A protein surface that mixes positive charges with nonpolar side chains poses a double problem: a binder must cover the greasy parts without cutting charged groups off from water and leaving them unpaired. The target here, a NUMOD4 domain-containing protein from Thermoactinomyces, offers such a surface to a nanobody. All structures and binding outcomes below are computed, and none has been tested by experiment.

Target sequence: MIDRQLLERWEPVKGYEGLYSISNYGRIRREQRVIINIRGNRQVIPEKILRPYYRRGWGKQITLRDRNGKVRTHLVDVLYRKHF

Starting nanobody: QVQLQESGGGLVAAGGSLRLSCAASGNIDDDYIVGWYRQAPGKERELVASILAGRAANYADSVKGRFTISRDNAKNTVYLAMASLKPEDTAVYYCAAVDLDLLPWNGLGESSYDYWGQGTQVTVSS

Structure prediction before any mutation:
Amino acid sequence: MIDRQLLERWEPVKGYEGLYSISNYGRIRREQRVIINIRGNRQVIPEKILRPYYRRGWGKQITLRDRNGKVRTHLVDVLYRKHF
Amino acid sequence: QVQLQESGGGLVAAGGSLRLSCAASGNIDDDYIVGWYRQAPGKERELVASILAGRAANYADSVKGRFTISRDNAKNTVYLAMASLKPEDTAVYYCAAVDLDLLPWNGLGESSYDYWGQGTQVTVSS
Repeated sequence: MIDRQLLERWEPVKGYEGLYSISNYGRIRREQRVIINIRGNRQVIPEKILRPYYRRGWGKQITLRDRNGKVRTHLVDVLYRKHF
Repeated sequence: QVQLQESGGGLVAAGGSLRLSCAASGNIDDDYIVGWYRQAPGKERELVASILAGRAANYADSVKGRFTISRDNAKNTVYLAMASLKPEDTAVYYCAAVDLDLLPWNGLGESSYDYWGQGTQVTVSS
């Protein structure tokens, strides 16, 4: 019982599928991906738990870029509630 | 939120050497790609070298073996050491950076870099 209630679960962030995921613990992760460098070689960019930041009067925030290249800043609590 | 400042450009004779510096305001750590671009008069801007912290550097074929990109984490600065300079290396050199957390989908090209310096002129006389 405790193990299931303590297990971290990850969902793709809506609108950022394949790029970022959010967990039931409120953590946001960039997904691992492969890019091609200027020499034509494959380079793995590892997954990473993102570090949110605070702005005066706004609470915990995270900035994400979607598949169209658009950068948006999200309140982490708002993003969390959209998934859990 | 990153500002980049190039320095070290100037006039140098063919066969000479220069070292360009790209100083960053704000932390450019292991989570950034930093690139050096150059633009000669009448030409399109081209990638010269790039470095991902903790990984091998990459170079354009035209500068391989002559140029070296490196990073000094303590000074938050990326360098481009240029040796055996040729008149065709004459250009404005730009430093550019992108945060891996925000890396655009499907590409690592000129438009992928969010931060750009003002440029520094390198002129190689014959």

Numbering is sequential along each chain, not by an antibody scheme. Each candidate is built on the best design so far, called the reference, and compared with it.

The first candidate is Ile33Val/Asp101Ile/Leu102Ile. The binder's Ile33 grazes target Ile35. In the CDR3 loop, Asp101 forms salt bridges with target Arg30 and Lys48, and Leu102 rests on target Thr63, Leu64 and Arg65. With these replacements introduced, predicted affinity falls sharply. No reliable complex emerges, plausibly because isoleucine cannot pair with two positive charges, though the other changes may contribute.

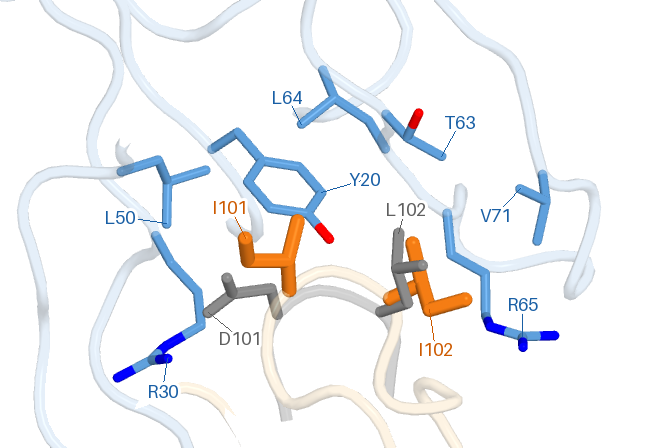
Leu102Ile and Asp101Ile near target Arg30 and Arg65, with old side chains gray, new ones orange and target residues blue. In every panel, a dashed line is a polar contact in that particular model; the text counts only contacts that most of the models share.

Arg55Tyr/Leu102Ser/Pro104Gly changes Leu102, an arginine with no steady contact, and a proline lying against target Arg65. This variant is predicted to bind far less favorably than the reference, and its placement is uncertain. Serine probably sacrifices nonpolar packing, while glycine may loosen the loop.

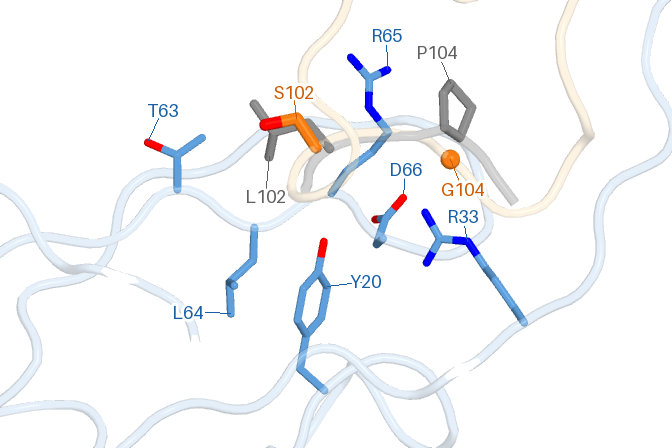
Leu102Ser and Pro104Gly near target Arg33, Leu64 and Arg65.

Arg55Gly/Trp105Tyr replaces that arginine and a CDR3 tryptophan resting on target Leu19 and Arg67. The modeled association is about as strong as in the reference, which stays. Tyrosine hydrogen-bonds to target Arg67 and makes a backbone hydrogen bond with target Arg33, perhaps offsetting the lost Leu19 contact.

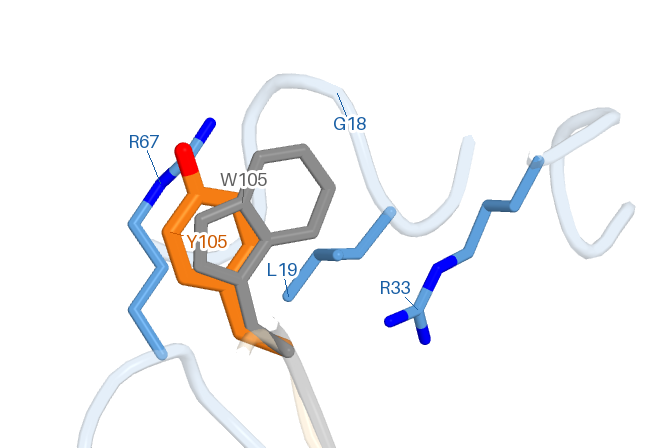
Trp105Tyr near target Leu19, Arg33 and Arg67.

Asp31Asn/Trp105Tyr combines the same ring change with replacement of a CDR1 aspartate that pairs with target Arg30 and Lys48. This binder is predicted to grip better and becomes the reference. Asn31 hydrogen-bonds to target Arg30, while Tyr105 keeps both of tryptophan's packing partners and adds the backbone bond to target Arg33. Neither replacement can be credited alone.

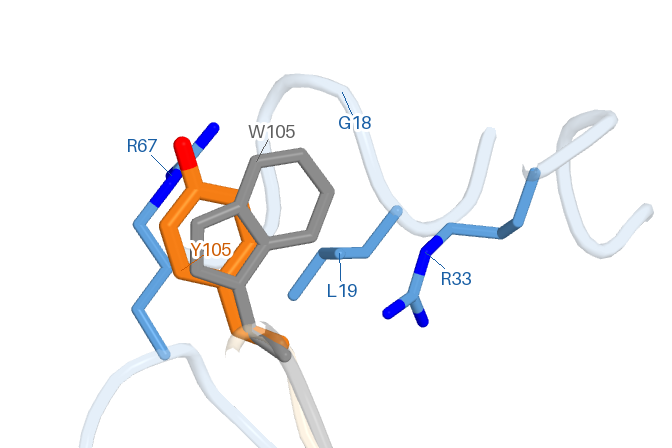
Trp105Tyr beside target Gly18, Leu19, Arg33 and Arg67.

Pro104Asp/Tyr105Phe alters neighbors that each make a backbone hydrogen bond with target Arg33. Computed affinity falls. Both bonds disappear, and Asp104 only brushes the nearby target arginines, suggesting that a complementary charge cannot substitute for proline's hold on loop shape.

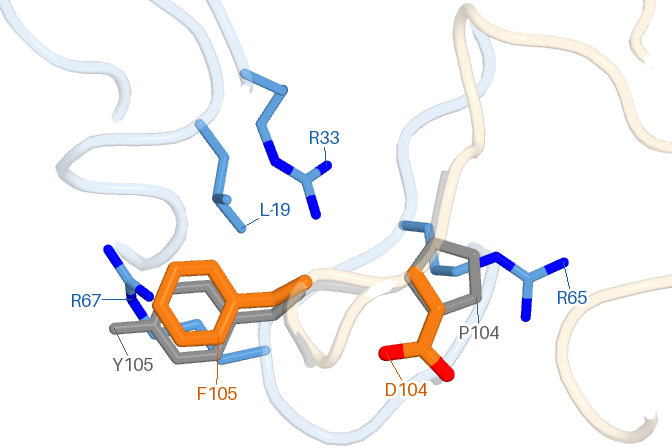
Tyr105Phe and Pro104Asp near target Leu19, Arg33 and Arg65.

In Leu52Gly/Leu103Ile, the first leucine, in CDR2, skims target Gln43 and Ile45, and the second lies against target Arg33. In simulations of the complex, the variant is predicted to bind less favorably than the reference. Ile103 now packs against target Ile45, while binder Asn58 and Leu102 lose packing, hinting at a wider shift in fit.

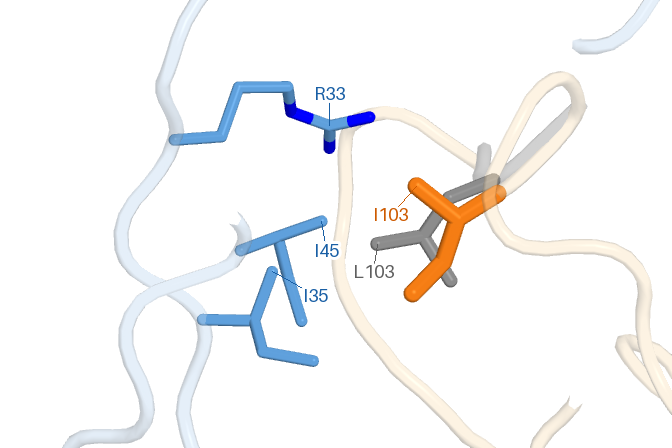
Leu103Ile near target Arg33, Ile35 and Ile45.

Asn31Asp/Gly107Ile replaces the asparagine bonded to target Arg30 and a CDR3 glycine that scarcely reaches target Arg33. The predicted association is stronger, and both replacements are carried forward. Asp31 regains its salt bridges, Ile107 lightly touches target Ile36, and Pro104 gains contacts with target Leu19, Asp66 and Arg67. Charge pairing may help, but the opposite replacement also appeared in an improved candidate, so the preference at position 31 is unsettled.

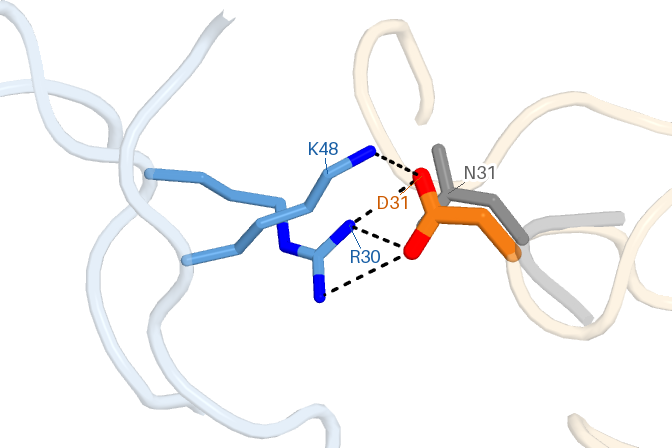
Asn31Asp near target Arg30 and Lys48.

Leu100Phe/Leu102Ile/Tyr105Ile changes CDR3 residues that meet target Ile45, Thr63 through Arg65, and Arg33, respectively. This binder is expected to grip far worse, and it finds no dependable orientation. Extra bulk or branching near the backbone may distort the loop.

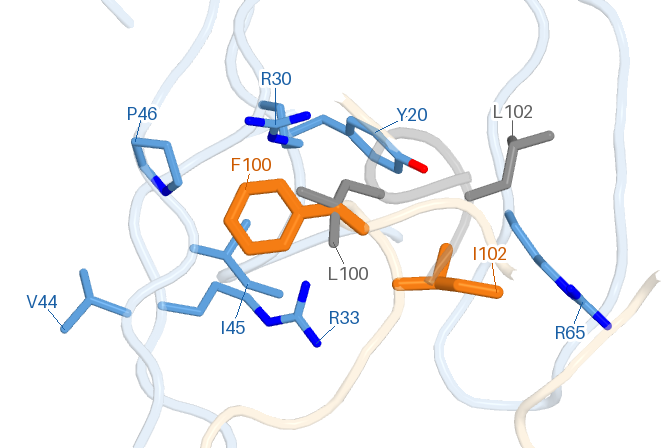
Leu102Ile and Leu100Phe, laid onto the reference pose, near target Ile45 and Arg65.

Tyr32Trp/Leu100Ile/Leu102Arg changes the same leucines and a CDR1 tyrosine with no lasting contact. Predicted affinity drops steeply, leaving no trustworthy complex. An arginine beside target Arg65 could suffer repulsion.

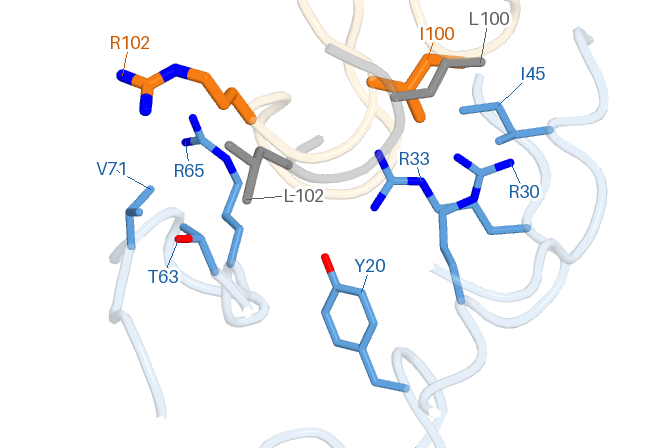
Leu102Arg and Leu100Ile near target Ile45, Thr63 and Arg65.

In Leu52Thr/Leu100Trp/Leu103Trp, the leucines respectively graze target Gln43 and Val44, cover target Ile45, and make a backbone bond with target Arg33. Computed binding is far less favorable, with no settled arrangement. Two tryptophans may be too bulky here.

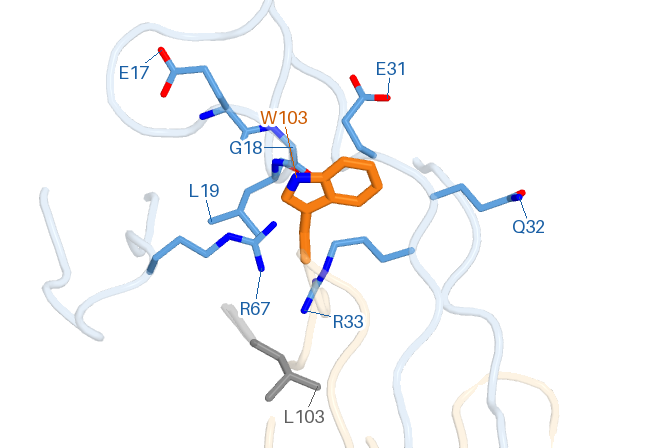
Leu103Trp, laid onto the reference pose, near target Leu19, Arg33 and Arg67.

Leu52Gly/Asp101Ser/Leu102Ile replaces the lightly engaged Leu52, the aspartate bridging target Arg30 and Lys48, and the leucine on target Thr63 through Arg65. The computed association is much weaker and its geometry unresolved. Serine is polar but uncharged, so it probably cannot stand in for the aspartate.

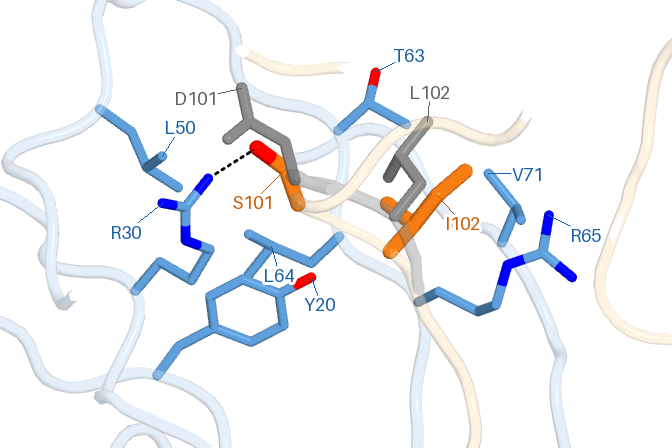
Leu102Ile and Asp101Ser near target Tyr20, Arg30 and Arg65.

Leu100Gln/Leu102Tyr changes only the leucines against target Ile45 and Thr63 through Arg65. This binder is predicted to grip far worse and cannot be placed reliably. Since Asp101 remains, at least one of these leucines appears important in its own right.

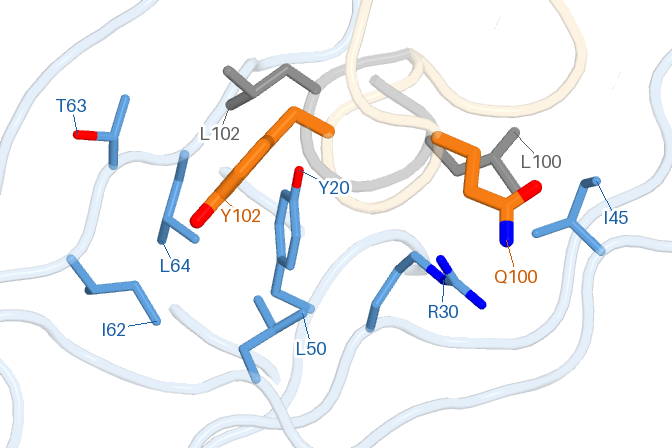
Leu102Tyr and Leu100Gln near target Ile45, Thr63 and Leu64.

Leu100Val/Leu102Asn/Glu110Ala alters that pair and a CDR3 glutamate with no steady partner. Modeled affinity falls greatly, again without a credible complex. Valine may be too short, and asparagine too polar, to reproduce the packing.

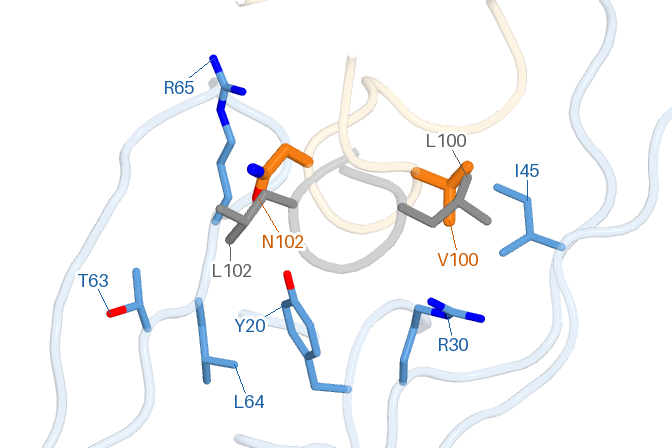
Leu102Asn and Leu100Val, laid onto the reference pose, near target Ile45 and Leu64.

In Leu103Met/Asn106Leu, the leucine has its backbone bond with target Arg33, while the asparagine hydrogen-bonds to target Arg67 and pairs backbones with target Ile36. The variant is expected to bind far less favorably. These backbone bonds survive and packing on target Val34 and Ile35 appears, but the Arg67 bond goes, as does the salt bridge from binder Asp31 to target Arg30. The added nonpolar contact apparently cannot repay the polar losses.

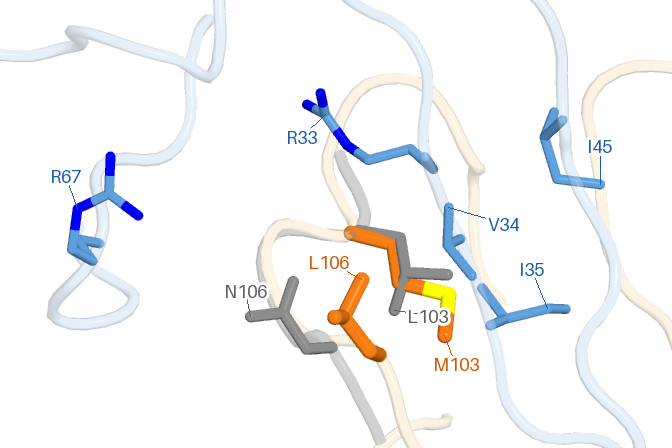
Asn106Leu and Leu103Met near target Val34, Ile35 and Arg67.

Ile107Thr/Asp114Trp replaces the isoleucine brushing target Ile36 and a CDR3 aspartate paired with target Arg65. The predicted association is weaker than in the reference. Tryptophan lies against target Arg65 and Val71, probably a poor exchange for a salt bridge.

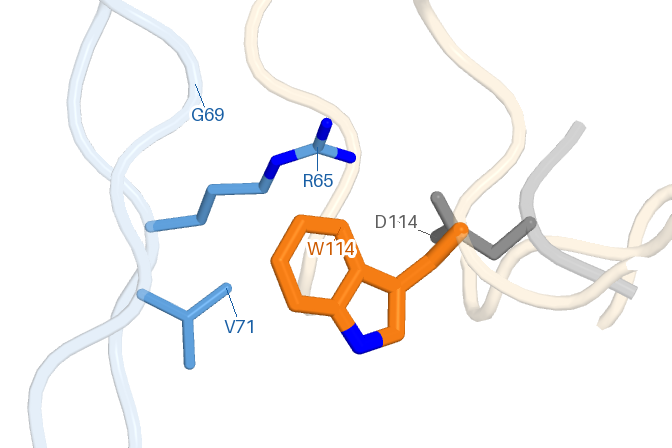
Asp114Trp near target Arg65, Gly69 and Val71.

In Pro104Asp/Tyr105Trp, the proline contacts target Leu19 and Arg65 through Arg67, and the tyrosine has its backbone bond with target Arg33. The modeled grip is far worse. Asp104 makes only glancing contacts, Trp105 trades the bond for packing, and binder Asn106 loses its bonds to target Ile36 and Arg67, suggesting a displaced loop.

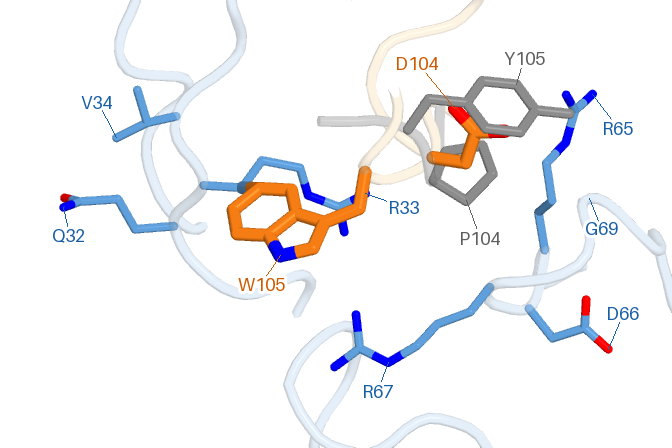
Tyr105Trp and Pro104Asp near target Arg33, Arg65 and Asp66.

In Tyr32Trp/Tyr59Phe/Leu108Ile, Tyr32 has no steady contact, and Tyr59 in CDR2 makes a backbone bond with target Arg39. Leu108 in CDR3 rests on target Ile35 and Asn37 and pairs backbones with target Ile36 and Ile38. Predicted affinity rises, making this the reference. The backbone bonds persist, Ile108 still covers target Ile35, and binder Asn106 gains a hydrogen bond to target Arg33. Isoleucine's preference for extended backbones may suit this pairing, but the contacts do not clearly explain the gain.

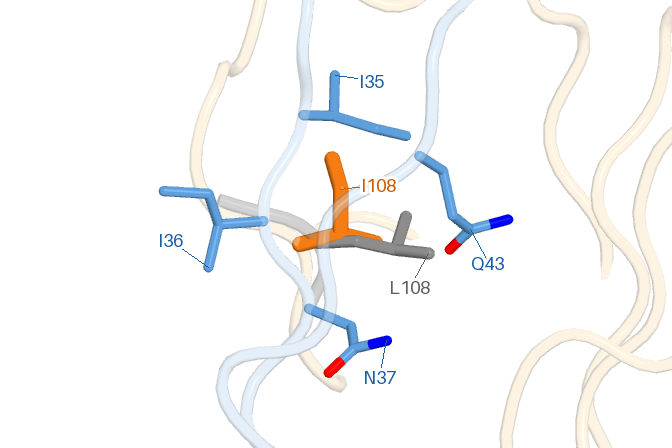
Leu108Ile near target Ile35, Ile36 and Asn37.

This candidate is the best overall. It carries Tyr32Trp/Tyr59Phe/Trp105Tyr/Gly107Ile/Leu108Ile and is predicted to bind far better than the starting nanobody.

Final sequence: QVQLQESGGGLVAAGGSLRLSCAASGNIDDDWIVGWYRQAPGKERELVASILAGRAANFADSVKGRFTISRDNAKNTVYLAMASLKPEDTAVYYCAAVDLDLLPYNIIGESSYDYWGQGTQVTVSS

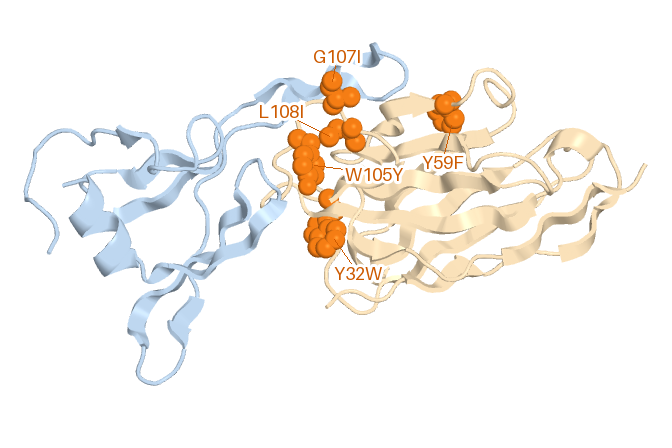
The final complex, with the target pale blue, the binder pale orange and side chains that differ from the start as orange spheres.

The predictions favor an interface carried mainly by CDR3, with acids facing the target's positive charges: binder Asp101, joined by Asp31, at target Arg30 and Lys48, and binder Asp114 at target Arg65. They favor leucine at binder positions 100 and 102, since every candidate that changes either loses its defined complex, although neither is changed alone. Further along the loop, they favor proline at 104, a hydrogen-bonding asparagine at 106, and a nonpolar residue at 108 whose backbone pairs with target Ile36 and Ile38. Tyrosine suits position 105, and the binder tolerates aromatic exchanges at 32 and 59. The changes to avoid are neutralizing Asp101 or Asp114, reshaping the two leucines, putting aspartate in place of the proline, and trading established polar contacts for nonpolar bulk.